Interviewer: What is the target?

Designer: A bacterial protein domain from Betaproteobacteria, annotated as the N-terminal domain of a lysozyme inhibitor, LprI. The sequence may be one domain of a longer protein.

Target sequence: MSAEFEYIAVDLDNDQKKLILKLASLWVRDEVTQADLNNNRKKWIRFRKYALSEVAGELAYYLNRSKNAYQSAYLDELIEHLEAYL

Interviewer: And where on it does the binder sit?

Designer: On a mostly helical face. One stretch runs from D15 to L23, with two lysines, K18 and K22, beside the greasy L19 and L23. Another runs from Y70 to H81, where the aromatic Y70 and Y74 lie near the acidic E77 and E80. Y62 and the loop residue N68 complete the site.

Interviewer: What is the starting binder?

Designer: A nanobody, a single antibody domain that binds mainly through three loops, CDR1, CDR2 and CDR3. Residues are numbered straight along the chain.

Starting binder sequence: EVQLVESGGGLVRAGGSLRLSCAASLRSSDLIIVAMGWFRQDPGKEREFVAAIVWSRGRTSYPDSVKGRFTISKDNARNAVYLQMNNLKPEDTAVYYCAVNLLDLDSLSWNWYWGQGTQVTVSS

Designer: In its modelled complex, CDR1 and CDR2 lie largely against the tyrosines and acids, while CDR3 reaches the lysines and leucines. Every structure and every binding effect here is computed, read from how a structure prediction model scores the interface; none is measured.

Interviewer: Take the first mutant, I to T at position 32 in CDR1. Does the substitution damage binding to the target?

Designer: It does; predicted binding suffers badly, so the starting binder remains the parent sequence. The binder's I32 rests against the target's D15 and L19, and with T32 the model finds no pose it trusts. A likely reason is that threonine is smaller and more polar, a poorer partner for L19.

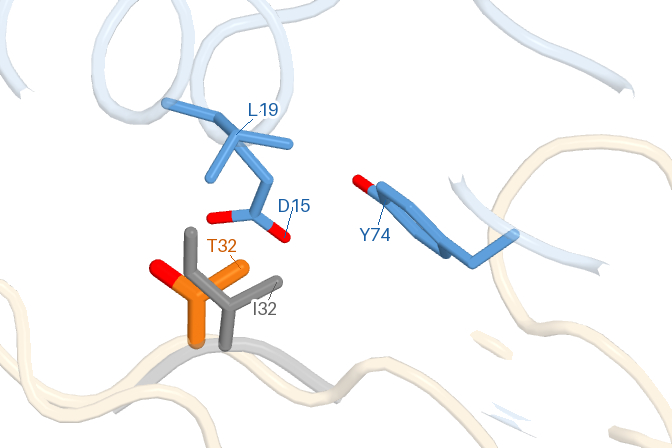
I to T at position 32, with the old side chain in gray, the new one in orange and target residues D15, L19 and Y74 in blue. The close-ups each come from a single predicted structure, whose polar contacts are dashed; the discussion ignores those that don't recur across predictions.

Interviewer: Now L to I at position 108, in CDR3. Might this mutant be expected to bind more poorly?

Designer: No; it is predicted to bind better, and it becomes the parent sequence. L108 touches the target's K22 and L23. I108 keeps both and adds Y62, while the binder's L103, itself unchanged, gains contact with L19. The two side chains are equally greasy and equal in size, so the benefit probably comes from shape.

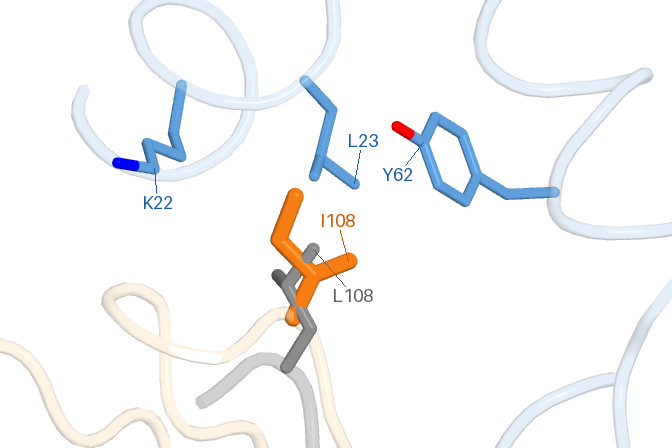
L to I at position 108, shown with target residues K22, L23 and Y62.

Interviewer: Next is N to L at position 101, also in CDR3. Is it tolerated without loss of affinity?

Designer: Yes, and predicted affinity even improves, so this mutant is the new parent sequence. N101 makes only marginal contact with the target's N68, whereas L101 lies against Y70. The binder's V34 gives up its own contact with Y70 in the exchange. Plausibly, a greasy side chain suits that aromatic ring better than a polar amide does.

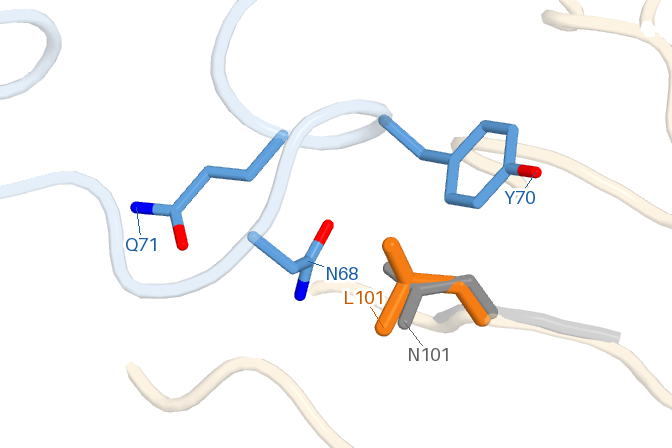
N to L at position 101, shown with target residues N68, Y70 and Q71.

Interviewer: In CDR2, R becomes K at position 57. Does that damage binding?

Designer: It doesn't; predicted binding is about the same, and the parent sequence stays. Both residues lie against the target's E77 and hydrogen-bond to it through the binder's backbone, which a side-chain swap can leave intact. Both also carry a positive charge, which probably suits this acidic patch.

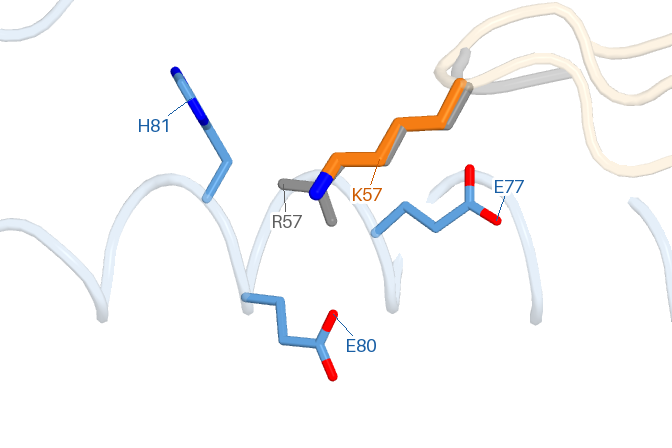
R to K at position 57, shown with target residues E77, E80 and H81.

Interviewer: Back in CDR3, L becomes P at position 103. Might this mutant be expected to bind more poorly?

Designer: Yes, much poorer binding is predicted, and the parent sequence is kept. L103 sits against the target's L19; with P103, the model no longer settles on a believable pose. Proline stiffens the backbone and is also smaller than leucine. Either change could be to blame, and this mutant can't separate them.

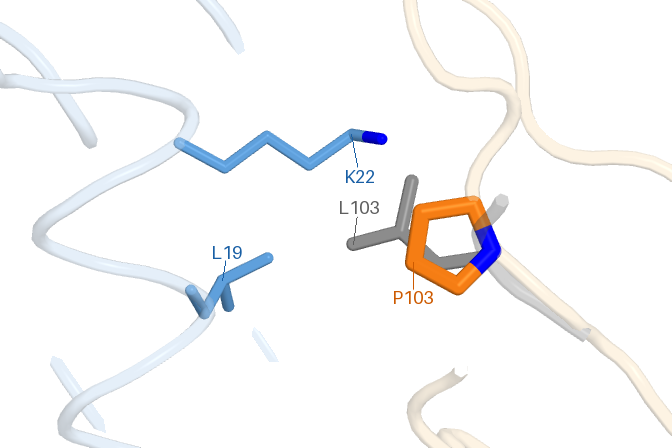
L to P at position 103, shown with target residues L19 and K22.

Interviewer: Position 101 again, this time L to I. Is the substitution tolerated without loss of affinity?

Designer: No, some affinity is predicted to be lost, so L101 stays in the parent sequence. Both side chains rest on the target's Y70, so the listed contacts don't explain the drop. The two are equally greasy, which leaves side-chain shape as a possible but unproven cause.

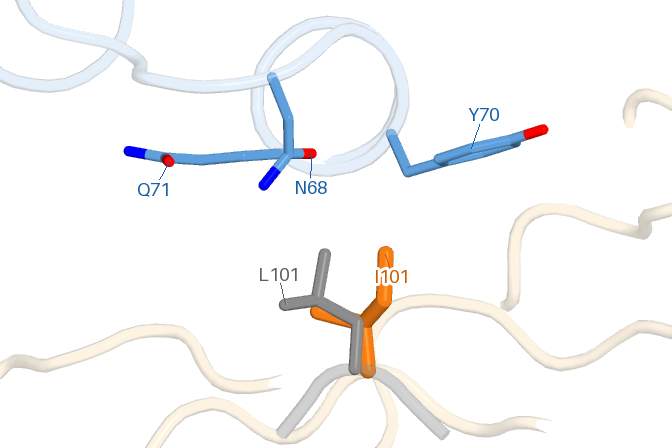
L to I at position 101, shown with target residues N68, Y70 and Q71.

Interviewer: What about S to E at position 56, in CDR2? Does it damage binding?

Designer: It does; predicted binding suffers severely, and the parent sequence is unchanged. S56 lies against the target's Y74 and E77 and hydrogen-bonds to E77. E56 leaves the model without a dependable pose. The probable problem is charge: a second acid is placed beside E77, and like charges repel.

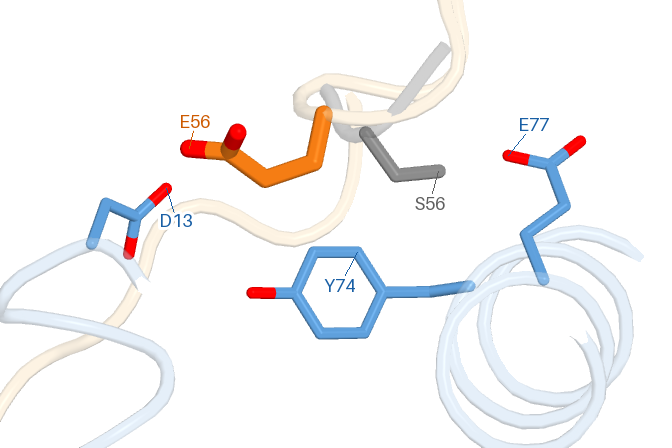
S to E at position 56, with the variant laid onto the earlier design's pose beside target residues D13, Y74 and E77.

Interviewer: Position 32 returns, now as I to R. With D15 nearby, might this mutant still be expected to bind more poorly?

Designer: Yes, far poorer binding is predicted, so I32 stays. The isoleucine touches the target's D15 and L19, and R32 yields no reliable pose. Arginine's charge could in principle attract D15, but it also brings a long, charged group to a spot shared with L19 and close to the positive K18. That mixed setting may be why the attraction doesn't pay.

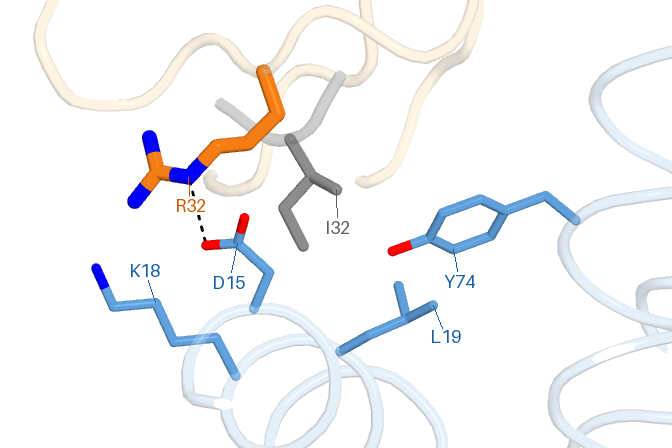
I to R at position 32, shown with target residues D15, K18, L19 and Y74.

Interviewer: And S to M at position 56? That gives up a polar group. Is it tolerated without loss of affinity?

Designer: Yes, and predicted affinity improves, so M56 enters the parent sequence. The hydrogen bond from S56 to the target's E77 disappears, but M56 still touches Y74 and E77 and now also reaches Q16, L78 and H81. The longer, greasy side chain probably gains more from this wider contact than the lost hydrogen bond was worth.

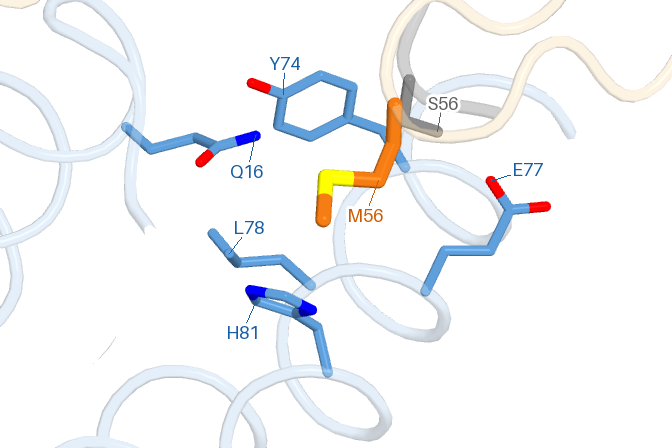
S to M at position 56, shown with target residues Q16, Y74, E77, L78 and H81.

Interviewer: In CDR3, L becomes E at position 105, close to two lysines. Does it damage binding?

Designer: It does; predicted binding falls sharply, and the parent sequence holds. L105 lies along the target's K18 and K22. E105 loses K18, though it keeps K22 and adds a backbone hydrogen bond to it, and the binder's W110 picks up L23. No salt bridge to either lysine appears. Losing a greasy side chain may matter, but these contacts don't account for so large a drop.

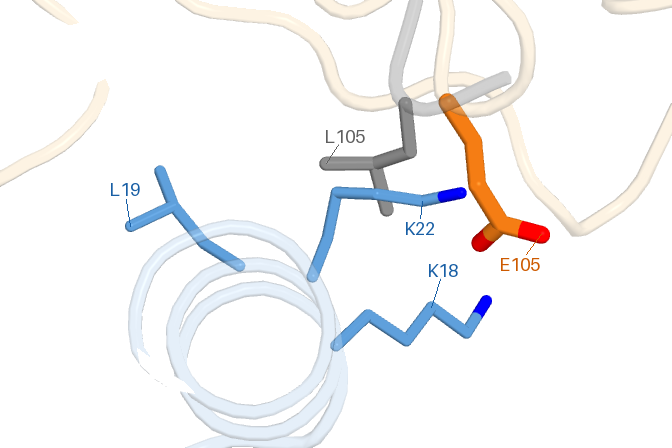
L to E at position 105, shown with target residues K18, L19 and K22.

Interviewer: Position 108 again, I to V. Might this mutant be expected to bind more poorly?

Designer: No; predicted binding is about the same, and the parent sequence keeps I108. Isoleucine touches the target's K22 and L23, while V108 touches L23 and Y62. Valine is slightly smaller but just as branched and greasy, which probably explains why little changes.

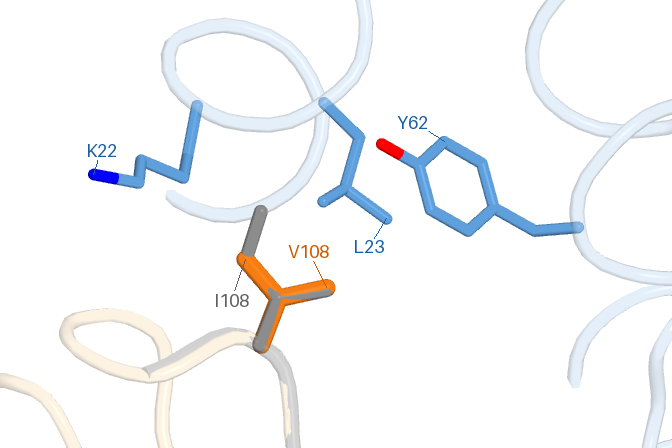
I to V at position 108, shown with target residues K22, L23 and Y62.

Interviewer: Then I to G at the same position. Is that tolerated without loss of affinity?

Designer: No, affinity is predicted to drop, and I108 remains. G108 has no lasting contact with the target, so K22 and L23 lose their partner there. The binder's L105 gains a backbone hydrogen bond to K22, which evidently doesn't compensate. Glycine has no side chain to fill the space and also loosens the loop, so either effect may contribute.

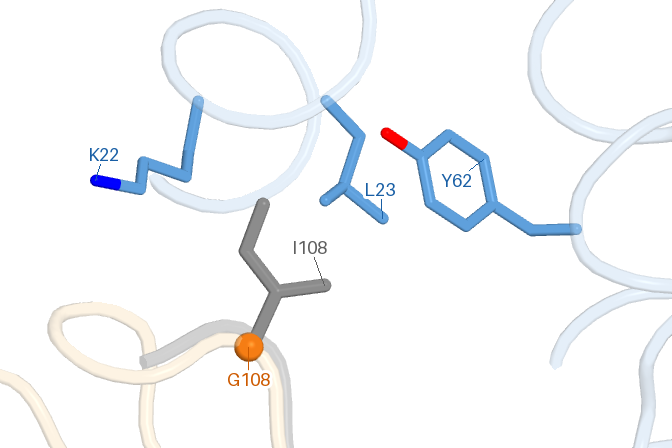
I to G at position 108, shown with target residues K22, L23 and Y62.

Interviewer: D to L at position 106, still in CDR3, removes a negative charge. Does it damage binding?

Designer: It doesn't; predicted binding is essentially stable, and the parent sequence stays. Both D106 and L106 come only marginally close to the target's K22. With so little contact on either side of the change, a small effect makes sense.

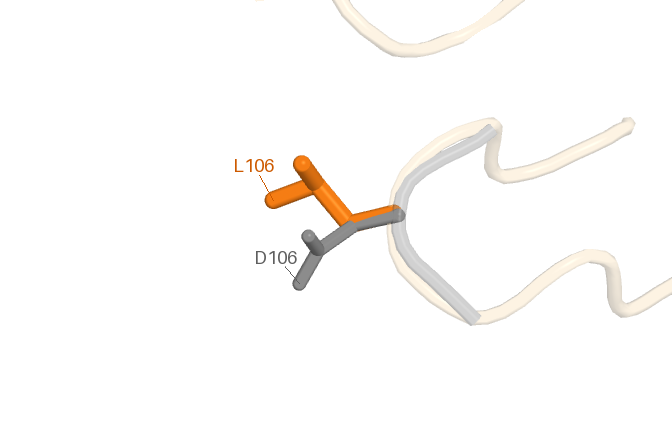
D to L at position 106, where no target residue is close enough to be drawn.

Interviewer: Now W to Y at position 110. Might this mutant be expected to bind more poorly?

Designer: Yes, somewhat poorer binding is predicted, so W110 is retained. Both aromatic side chains lie against the target's Q71, and the contact list doesn't explain the loss. Tyrosine is smaller, so it may simply cover less surface.

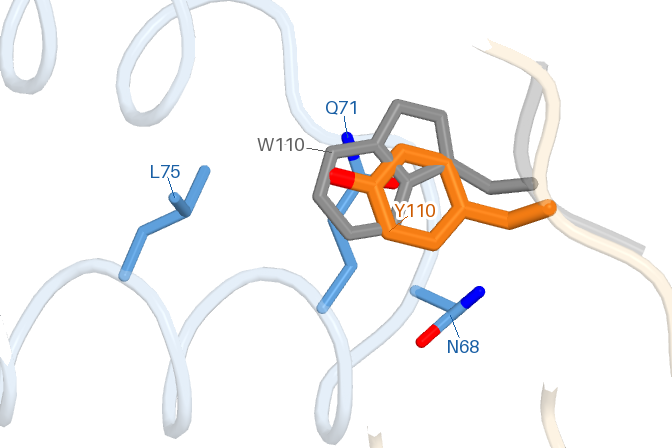
W to Y at position 110, shown with target residues N68, Q71 and L75.

Interviewer: Position 32 once more, I to H. Is this one tolerated without loss of affinity?

Designer: No, a large loss of affinity is predicted, and I32 stays. In the current parent sequence I32 touches the target's D15; H32 touches D15 and K18. The damage shows up elsewhere. The binder's W55 loses Y74, M56 loses H81, and R57 loses its salt bridge with E80, while W110 gains Y74. Histidine is more polar than isoleucine, and that may be what disturbs the fit.

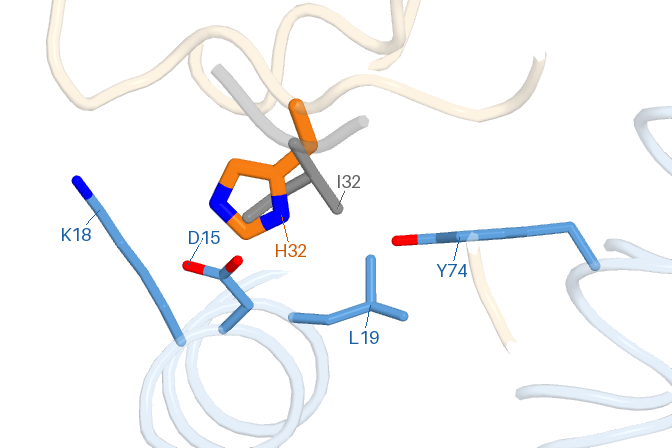
I to H at position 32, shown with target residues D15, K18, L19 and Y74.

Interviewer: At position 56, M becomes V, which is still greasy. Does that damage binding?

Designer: It does; predicted binding is worse, and M56 is kept. V56 holds on to the target's Y74 and E77 but loses Q16, L78 and H81, and the binder's W55 loses Y74. Valine is shorter, so it probably can't reach as far.

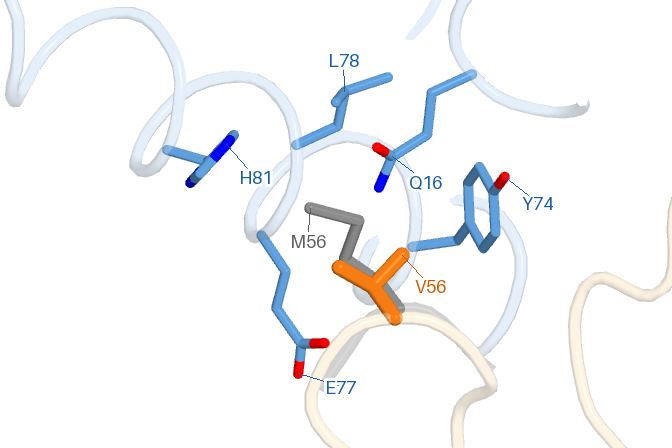
M to V at position 56, shown with target residues Q16, Y74, E77, L78 and H81.

Interviewer: And A to W at position 52, in CDR2? Might so large a residue be expected to bind more poorly?

Designer: No; predicted binding is about the same, so the parent sequence keeps A52. Both residues touch the target's Y70. Around W52, the binder's D30 and D106 each form a salt bridge with K22, and I32 reaches Y74. Against that, A35 loses Y70, V54 loses Y74 and L103 loses L19. The gains and losses seem roughly to cancel.

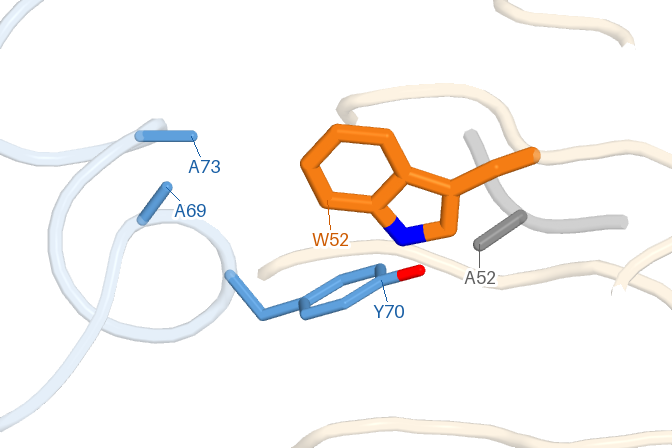
A to W at position 52, shown with target residues A69, Y70 and A73.

Interviewer: So which sequence ends up best?

Designer: The starting binder with three substitutions: L to I at position 108, N to L at 101 and S to M at 56. It is predicted to bind far better than the start, and the model is confident in its pose. Whether it binds in reality is unknown.

Final binder sequence: EVQLVESGGGLVRAGGSLRLSCAASLRSSDLIIVAMGWFRQDPGKEREFVAAIVWMRGRTSYPDSVKGRFTISKDNARNAVYLQMNNLKPEDTAVYYCAVLLLDLDSISWNWYWGQGTQVTVSS

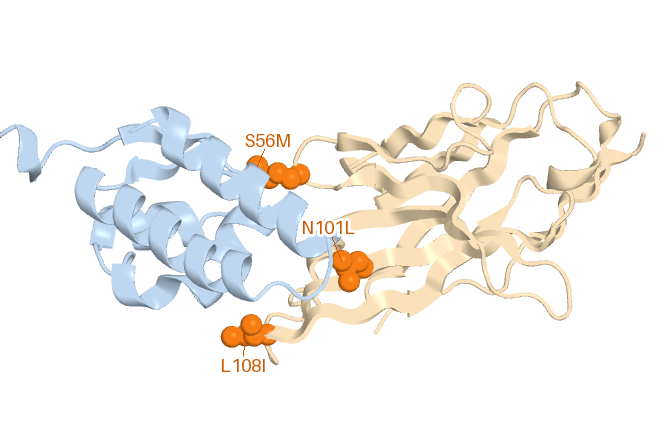
The whole final complex, with the target in pale blue, the binder in pale orange and the side chains that differ from the start as orange spheres.

Interviewer: What, then, does this target want from a binder?

Designer: The predictions favor greasy side chains at most of the key contacts. Position 32, by D15 and L19, wants isoleucine: threonine, arginine and histidine all do far worse there. Position 101 favors leucine against Y70, over both asparagine and isoleucine. Position 108, near K22 and L23, favors a branched greasy residue. Isoleucine and valine are about equal there, and glycine is worse.

Interviewer: And the acidic side of the site?

Designer: Position 56 favors methionine, long enough to span Y74 to H81. Valine falls short, and glutamate beside E77 is the thing to avoid. Position 57 works with either positively charged residue. In CDR3, leucine is favored at 105 over glutamate, despite the lysines nearby, and at 103 over proline. Tryptophan is favored over tyrosine at 110. Positions 52 and 106 look permissive, though each rests on a single substitution. V34, A35, V54, R59 and W112 also touch the target in the final model, but none of them is varied, so their importance remains open.